# Reading a Helical Interface: A Minibinder against a Pentacotripeptide-Repeat Protein

The target is the pentacotripeptide-repeat region of a PRORP domain-containing protein from Amygdaloideae; the sequence shown may be one domain of it. Proteins of this repeat family are built from pairs of helices and typically bind RNA.

Target sequence: MSRNHTEFDQFLRKQKEGITPNLYTLISISKAVGKLGDLDKSKIVHSYASELGMESSVLVGTALIDMYAKCKSLSDARSVFDLNFTSCKTNPPWNAMISGYSQCGHNQEALELFVRMCANNIKPDKYTYCSVFNAIAALKCLHLGKEIHWMVLKSGIEMKVTSVSNAYAKCELLEDVQKVFEG

The binder is a minibinder of 64 residues.

Starting design: SNKLKTLRLIKEAVRAMMKALREELKETEDEEDKAAIREMIKKLSEFEKVLDKLIEEQEEKEAN

Computed backbone of the complex, before any changes:
Amino acid sequence: MSRNHTEFDQFLRKQKEGITPNLYTLISISKAVGKLGDLDKSKIVHSYASELGMESSVLVGTALIDMYAKCKSLSDARSVFDLNFTSCKTNPPWNAMISGYSQCGHNQEALELFVRMCANNIKPDKYTYCSVFNAIAALKCLHLGKEIHWMVLKSGIEMKVTSVSNAYAKCELLEDVQKVFEG
Amino acid sequence: SNKLKTLRLIKEAVRAMMKALREELKETEDEEDKAAIREMIKKLSEFEKVLDKLIEEQEEKEAN
């Protein structure tokens, strides 16, 4: 049995015993269940967070959005975002939703949400720009897009190596994007 | 068309990015960070010029 399955079973056992999870427990279990990609378990975790009034917490809600995105359930991720964070002035829930769209190949939706983020005066960070650039690269593979992405990386931005690999792979796979636009 | 709509959305995102970076530049005190932000704005401005050319070409293609 995987560590993530065991962690979920232990979480359930504690809830049946009446042990109330704190914020950090909900974040941890959301990450574990998200790694499993198990939508049913994700909805169970979400239900506990909602019953405890923690769904609207920036930290817990961001973890729930990321959990649903890893399950490829963008509709569930977007529901958490729309219910709790459209008026949120800090970037983590916006970043999680934009990243969820970008990683799942919903690149137009990622860009539209980014434009709304900026229109609501929510300050992007380097993580925001990485997700937006990945979405742009996936839609249009332009030489300057690769160069701008590299420049963002070189400026000392704390980004996951996985995000870098995905961005370059998408650009290389889309080498013929100019042909498509001309065709 | 979907191509033109996509290009215009990308341009809108690039313009939003540059606006946000200009505002961040006003709040940044470290000179090395300022230089990095200015370079990002410069590269995005170059990218916007490429997008403008692609949009113009696509508009002409669709008008004919």

The structures and the binding outcomes discussed here all come from computation; none has been measured in a laboratory.

In the starting model, the binder's helix 1 makes most of the interface. Its Leu9 touches target residues Gln108, Leu111 and Glu112, Ile10 reaches Ile136 and Leu139, and Met17 sits against Phe114, Tyr129 and Val132. Thr6 hydrogen-bonds to Gln108, and Glu27 forms a salt bridge with Lys123. From helix 2, only Phe47 makes steady contact, with Ile136 and Ile148.

Each mutant below is compared with the working design, meaning the best design up to that point. Try to guess each outcome before reading it.

## E12M with Q58E

Glu12, on helix 1 of the binder, rests against the target's Val115. Gln58, on helix 2, has no steady target contact. This mutant replaces the first with methionine and the second with glutamate.

Predicted binding is essentially unchanged, and the starting sequence remains the working design. Met12 still meets Val115, although the modelled pose shifts. Exchanging a charge for a nonpolar side chain beside valine might be expected to help, but no net benefit appears, and the paired substitutions cannot be separated.

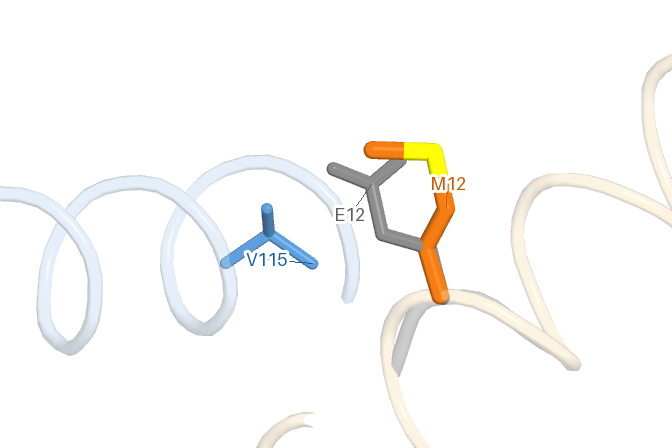
Close-up of E12M, with the old side chain in gray, the new one in orange and the target's Val115 in blue; the old binder is laid onto the new pose. Throughout, dashed lines are the polar contacts of just the one model drawn; some don't hold up in repeat predictions, and the text doesn't count them.

## M40F

Met40 lies on the binder's helix 2 and has no steady contact with the target. The substitution replaces a flexible nonpolar chain with an aromatic ring.

The mutant ranks higher than its parent and becomes the working design. Phe40 now touches the target's Phe133, and elsewhere Leu54 of the binder gains Phe181. A likely reason is that an aromatic ring suits an aromatic neighbor, giving helix 2 a larger share in the interface.

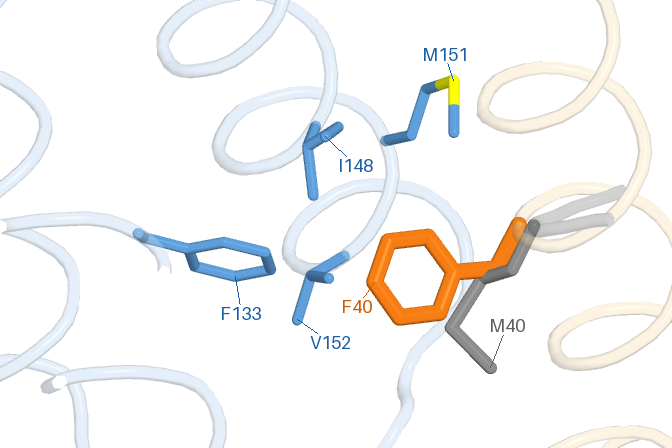
Close-up of M40F with target residues Phe133, Ile148, Met151 and Val152.

## I10R

Ile10, on helix 1 of the binder, packs against the target's Ile136 and Leu139. Arginine is longer and carries a positive charge.

Predicted binding is sharply reduced, so the working design stays as it is. The model no longer settles on a reliable placement for the binder, which leaves no new contacts to interpret. The probable problem is charge: arginine is poorly suited to a pocket lined by isoleucine and leucine.

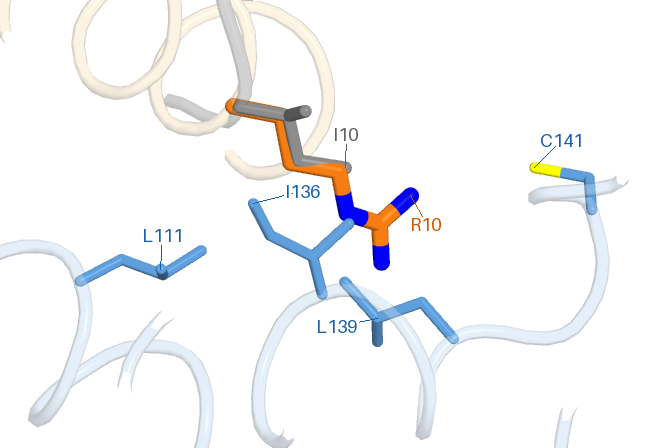
Close-up of I10R with target residues Leu111, Ile136, Leu139 and Cys141.

## L44T

Leu44 is a helix 2 residue of the binder with no steady target contact. Threonine is smaller and more polar.

This mutant comes out far behind in the prediction and is set aside. Again the binder has no trustworthy placement. With no contact at Leu44 to lose, the interface does not explain the drop directly; one possibility is that the nonpolar leucine helps hold the binder's own helices together.

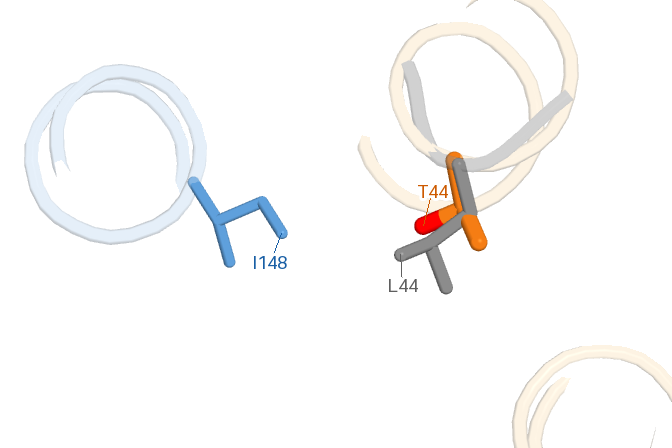
Close-up of L44T, laid onto the earlier design's pose, with the target's Ile148.

## A16Y

Ala16, on the binder's helix 1, sits against the target's Cys118. The substitution puts a bulky aromatic side chain in place of a single methyl group.

The substitution is expected to reduce affinity greatly, and the working design is kept. Tyr16 actually touches more of the target, namely Val115, Cys118 and Ala119, while the pose shifts and Leu54 loses Phe181. The likely cause is size: the extra contacts seem to come at the cost of a good overall fit.

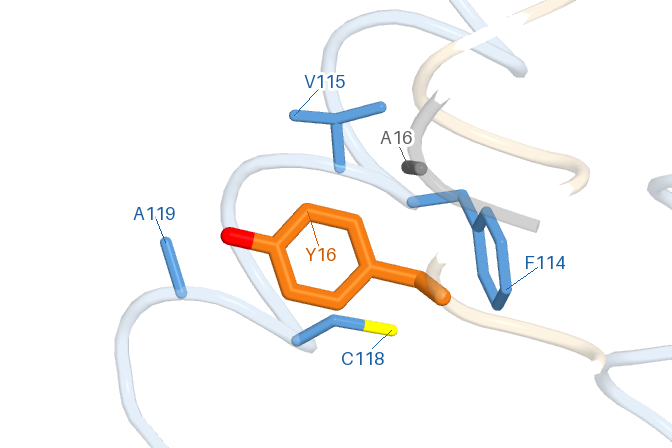
Close-up of A16Y with target residues Phe114, Val115, Cys118 and Ala119.

## M17L

In the working design, Met17 on helix 1 of the binder touches four target residues: Phe114, Tyr129, Val132 and Phe133. Leucine is also nonpolar, but shorter and branched.

Predicted binding falls steeply, and the substitution is not carried forward. Leu17 keeps Phe114, Tyr129 and Val132 but loses Phe133. Elsewhere, Leu7 gains Leu144, and Leu54 exchanges Phe181 for Ile148. The shorter side chain probably fills this aromatic-rich site less well, though one lost contact seems a thin explanation for so large a drop.

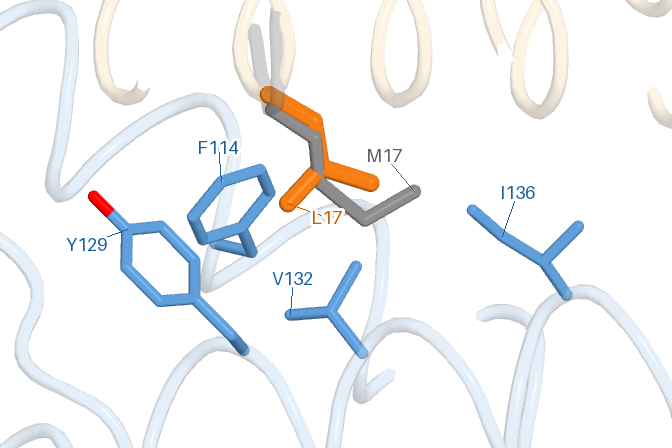
Close-up of M17L with target residues Phe114, Tyr129, Val132 and Ile136; the old binder is laid onto the new pose.

## I37L

Ile37 is on the binder's helix 2 and has no steady target contact. Leucine has the same number of atoms, arranged in a different shape.

This mutant comes out ahead in the prediction and is the new working design. Leu37 does not touch the target either. The pose shifts, with Phe47 gaining Ile148 and Leu54 giving up Phe181. The contacts do not clearly account for the improvement.

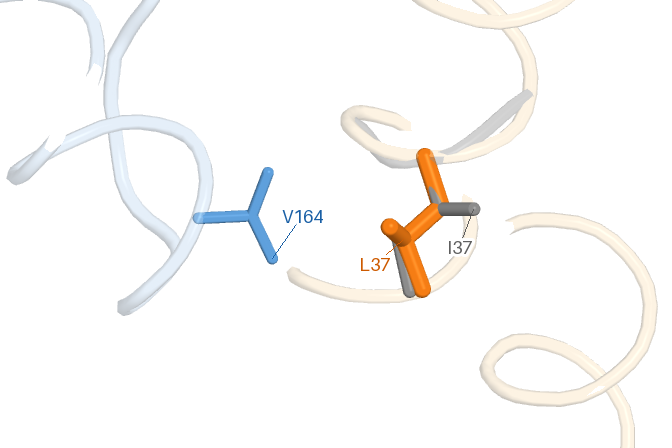
Close-up of I37L with the target's Val164; the old binder is laid onto the new pose.

## E24G with F40M

Two binder positions change together: Glu24 on helix 1 becomes glycine, and Phe40 on helix 2 returns to methionine. In the current working model neither has a steady target contact, Phe40 having lost its hold on Phe133 as the pose moved.

The double mutant ranks far lower, and the working design stands. No dependable pose remains. Glycine tends to loosen helices, and methionine removes the aromatic ring, so either substitution could contribute; the pair does not show which matters more.

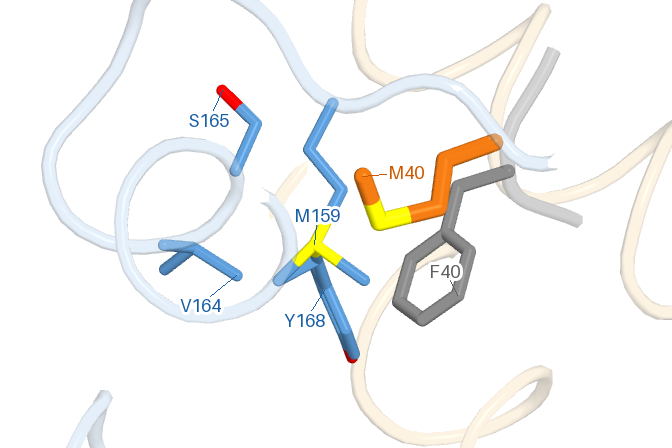
Close-up of F40M with target residues Met159, Val164, Ser165 and Tyr168.

## D33E

Asp33 is near the beginning of the binder's helix 2, without a steady contact to the target. Glutamate keeps the negative charge and adds one carbon to the side chain.

Predicted binding is unchanged, and the working design is retained. Glu33 makes no steady target contact either. With the charge preserved and no contact involved, a neutral result is unsurprising.

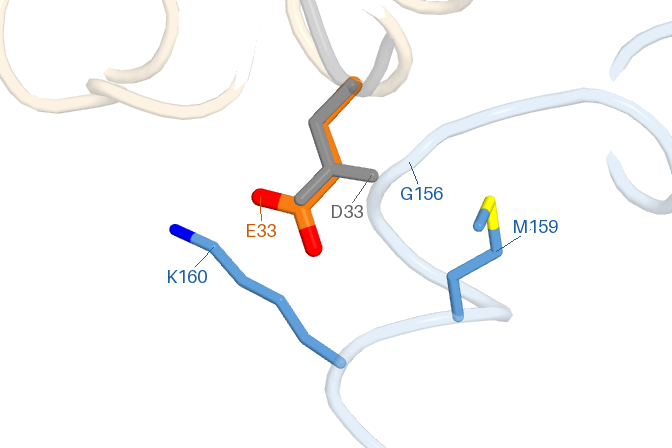
Close-up of D33E with target residues Gly156, Met159 and Lys160; the old binder is laid onto the new pose.

## L9A with A36Q

Leu9, on helix 1 of the binder, touches the target's Gln108, Leu111 and Glu112. Ala36, on helix 2, makes no steady contact. Here Leu9 is cut back to alanine while Ala36 becomes the larger, polar glutamine.

The prediction places this mutant well behind its parent, so neither substitution is kept. The binder loses its reliable placement. Shrinking Leu9 removes nonpolar surface next to Leu111, which may explain part of the loss, but A36Q could also contribute.

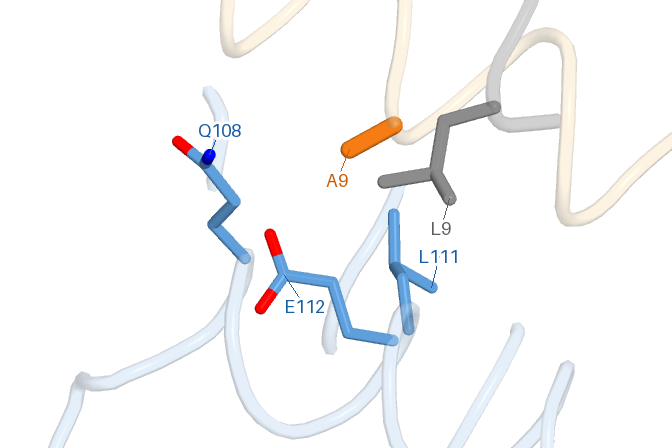
Close-up of L9A with target residues Gln108, Leu111 and Glu112.

## A16M

Ala16 of the binder still rests on the target's Cys118. This time the replacement is methionine, which is long, flexible and nonpolar.

The mutant is expected to show reduced affinity, and alanine stays in the working design. Met16 touches Val115 as well as Cys118, and the pose shifts. As with tyrosine, more contact does not mean a better rank; bulk again seems to be the likely difficulty.

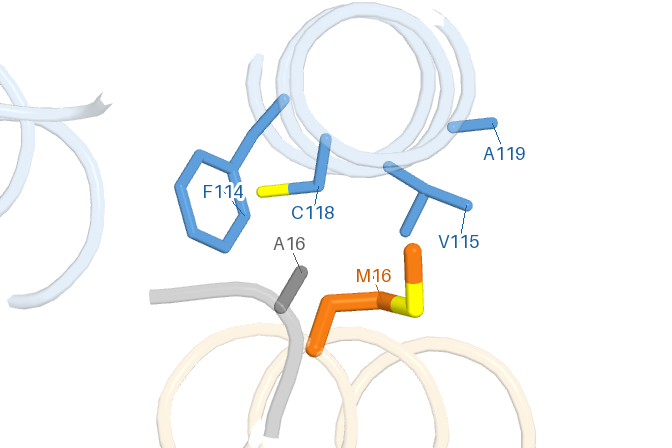
Close-up of A16M with target residues Phe114, Val115, Cys118 and Ala119.

## A13T

Ala13, on helix 1 of the binder, packs against the target's Phe114. Threonine adds a methyl and a hydroxyl group.

Predicted binding is improved, and A13T enters the working design. Thr13 touches the same Phe114, with a shift in pose. The slightly larger side chain may cover the phenylalanine better, although the unchanged contact list offers only modest support for that idea.

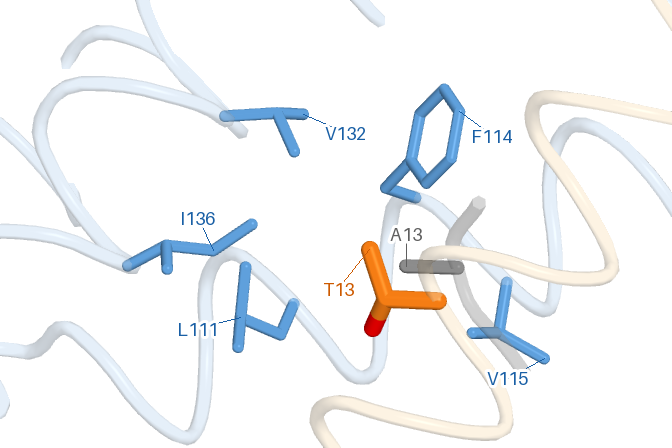
Close-up of A13T with target residues Leu111, Phe114, Val115, Val132 and Ile136.

## T13A with E32K

Thr13 of the binder, in contact with the target's Phe114, goes back to alanine. At the same time Glu32, on helix 2 and free of steady target contacts, becomes lysine, reversing its charge.

The double mutant ranks lower, and Thr13 and Glu32 both stay. Ala13 still reaches Phe114, Lys32 touches nothing steadily, and the pose shifts. The result agrees with the earlier preference for threonine, but the charge reversal may share responsibility.

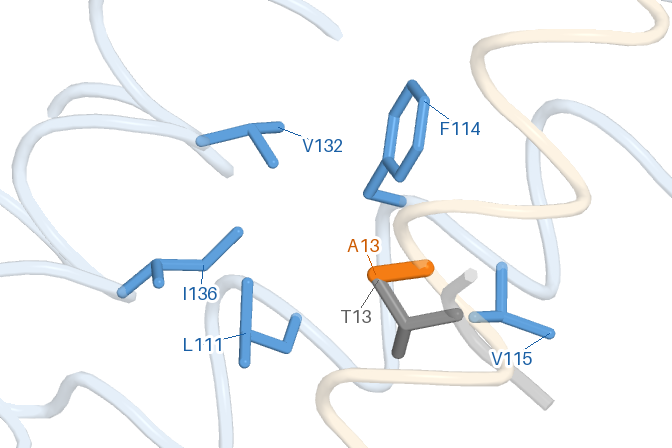
Close-up of T13A with target residues Leu111, Phe114, Val115, Val132 and Ile136.

## L9G with A20S

Both changes are on the binder's helix 1. Leu9, which touches the target's Gln108, Leu111 and Glu112, becomes glycine; Ala20, which sits on Pro124, becomes serine.

Predicted affinity drops severely, and the working design is unaltered. The model finds no reliable pose. Glycine removes the whole nonpolar side chain of Leu9, a plausible source of the trouble, yet A20S is not tested separately and cannot be cleared.

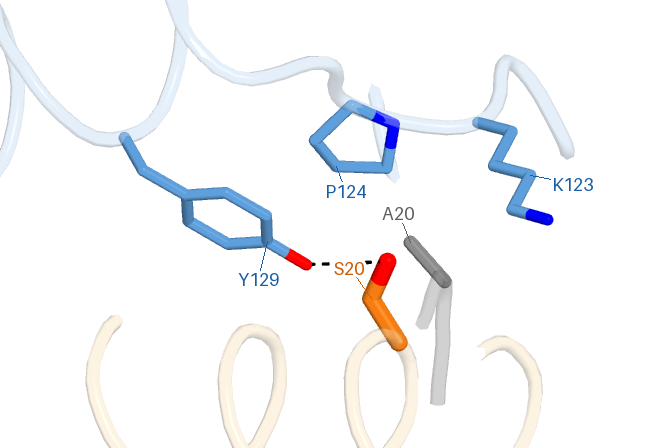
Close-up of A20S with target residues Lys123, Pro124 and Tyr129.

## A16S

Ala16, beside the target's Cys118, is replaced by serine, which is nearly as small but carries a hydroxyl group.

In the prediction this mutant is level with its parent, and alanine is retained. Ser16 keeps the contact with Cys118 despite a shift in pose. Small size appears to be what position 16 needs, and a little polarity is tolerated.

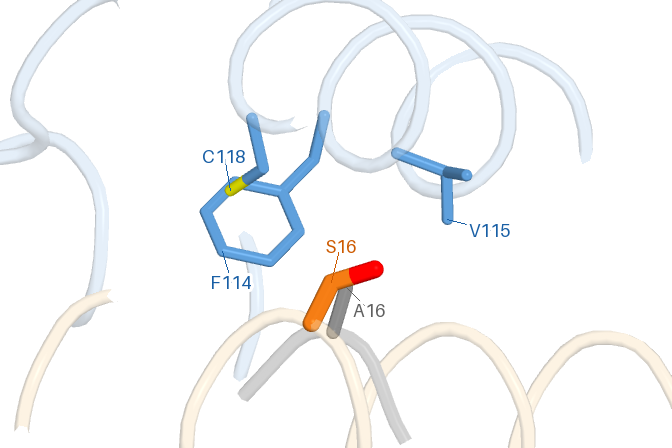
Close-up of A16S with target residues Phe114, Val115 and Cys118.

## F40Y

In the present working model, Phe40 on the binder's helix 2 is once more against the target's Phe133. Tyrosine keeps the ring and adds a hydroxyl group.

Predicted binding is reduced, so phenylalanine remains. Tyr40 leaves Phe133 and touches Ile157 instead as the pose shifts. The added polarity probably suits this nonpolar contact less well.

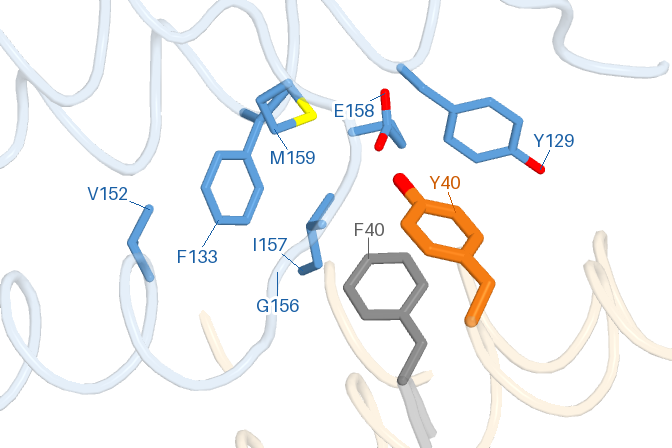
Close-up of F40Y with target residues Tyr129, Phe133, Val152, Gly156, Ile157, Glu158 and Met159.

## I10V with E23K

Ile10 of the binder now touches the target's Ile136, Leu139 and Leu142. It becomes valine, one carbon shorter. Glu23, also on helix 1 but without a steady target contact, becomes lysine.

The double mutant ranks higher and becomes the working design. Val10 keeps only Ile136, Lys23 makes no steady contact, and the pose shifts. Valine preserves the nonpolar character of position 10, but the contacts do not explain the gain, nor do they show which substitution provides it.

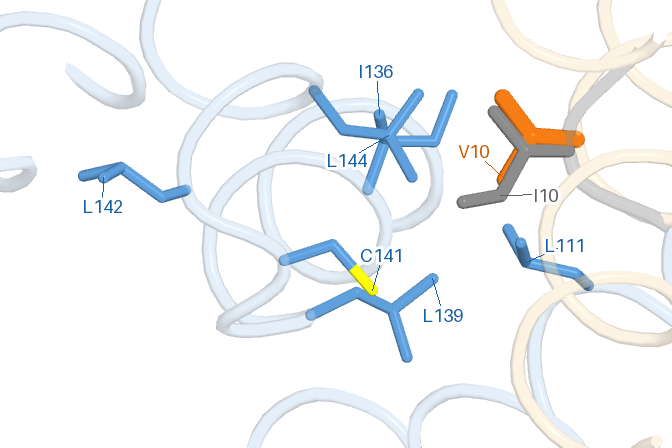
Close-up of I10V with target residues Leu111, Ile136, Leu139, Cys141, Leu142 and Leu144.

## The final design

This last mutant is the best overall. It carries I10V, A13T, E23K, I37L and M40F, and its predicted binding is far better than that of the starting design.

Final design: SNKLKTLRLVKETVRAMMKALRKELKETEDEEDKAALREFIKKLSEFEKVLDKLIEEQEEKEAN

Its modelled interface is confident. Helix 1 keeps its broad contact with the target, including the Glu27 salt bridge to Lys123. Helix 2 now contributes more: Phe40 touches Phe133 and Met159, Leu44 touches Phe133, Lys43 meets Ser155, and Phe47 meets Ile148. One blemish remains, since the binder's Glu39 lies close to the target's Glu158, and like charges repel.

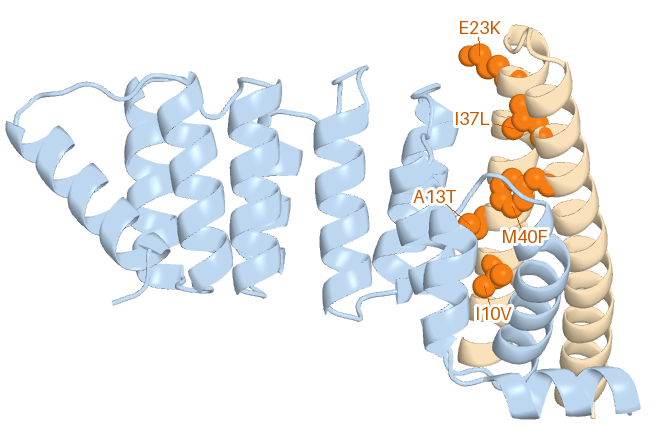
The whole final complex, with the target in pale blue, the binder in pale orange and the side chains that differ from the start shown as orange spheres.

## What this target wants from a binder

The predictions favor a nonpolar stripe along helix 1. Position 10 calls for a branched, uncharged side chain: valine and isoleucine are both accommodated, while arginine is strongly disfavored. Position 17 favors methionine over leucine against Phe114, Tyr129, Val132 and Phe133. Leucine at position 9 looks important, since both mutants that shorten it fall far behind, though each carries a second substitution.

Position 16 should stay small. Alanine and serine rank alike beside Cys118, whereas methionine and tyrosine gain contacts and lose rank. Position 13 favors threonine over alanine against Phe114, with the reversal clouded by its partner.

On helix 2, position 40 favors phenylalanine near Phe133; tyrosine ranks lower, and methionine does too, once alone and once in a pair. Leucine is favored at positions 37 and 44, even though neither touches the target steadily when tested.

What to avoid, then, is charge in the nonpolar stripe, bulk at position 16, and the assumption that more contacts mean stronger predicted binding. Glu27 opposite Lys123 is a sensible charge pairing to keep, although no mutant tests it, and the proximity of Glu39 to Glu158 is an open question for a further design.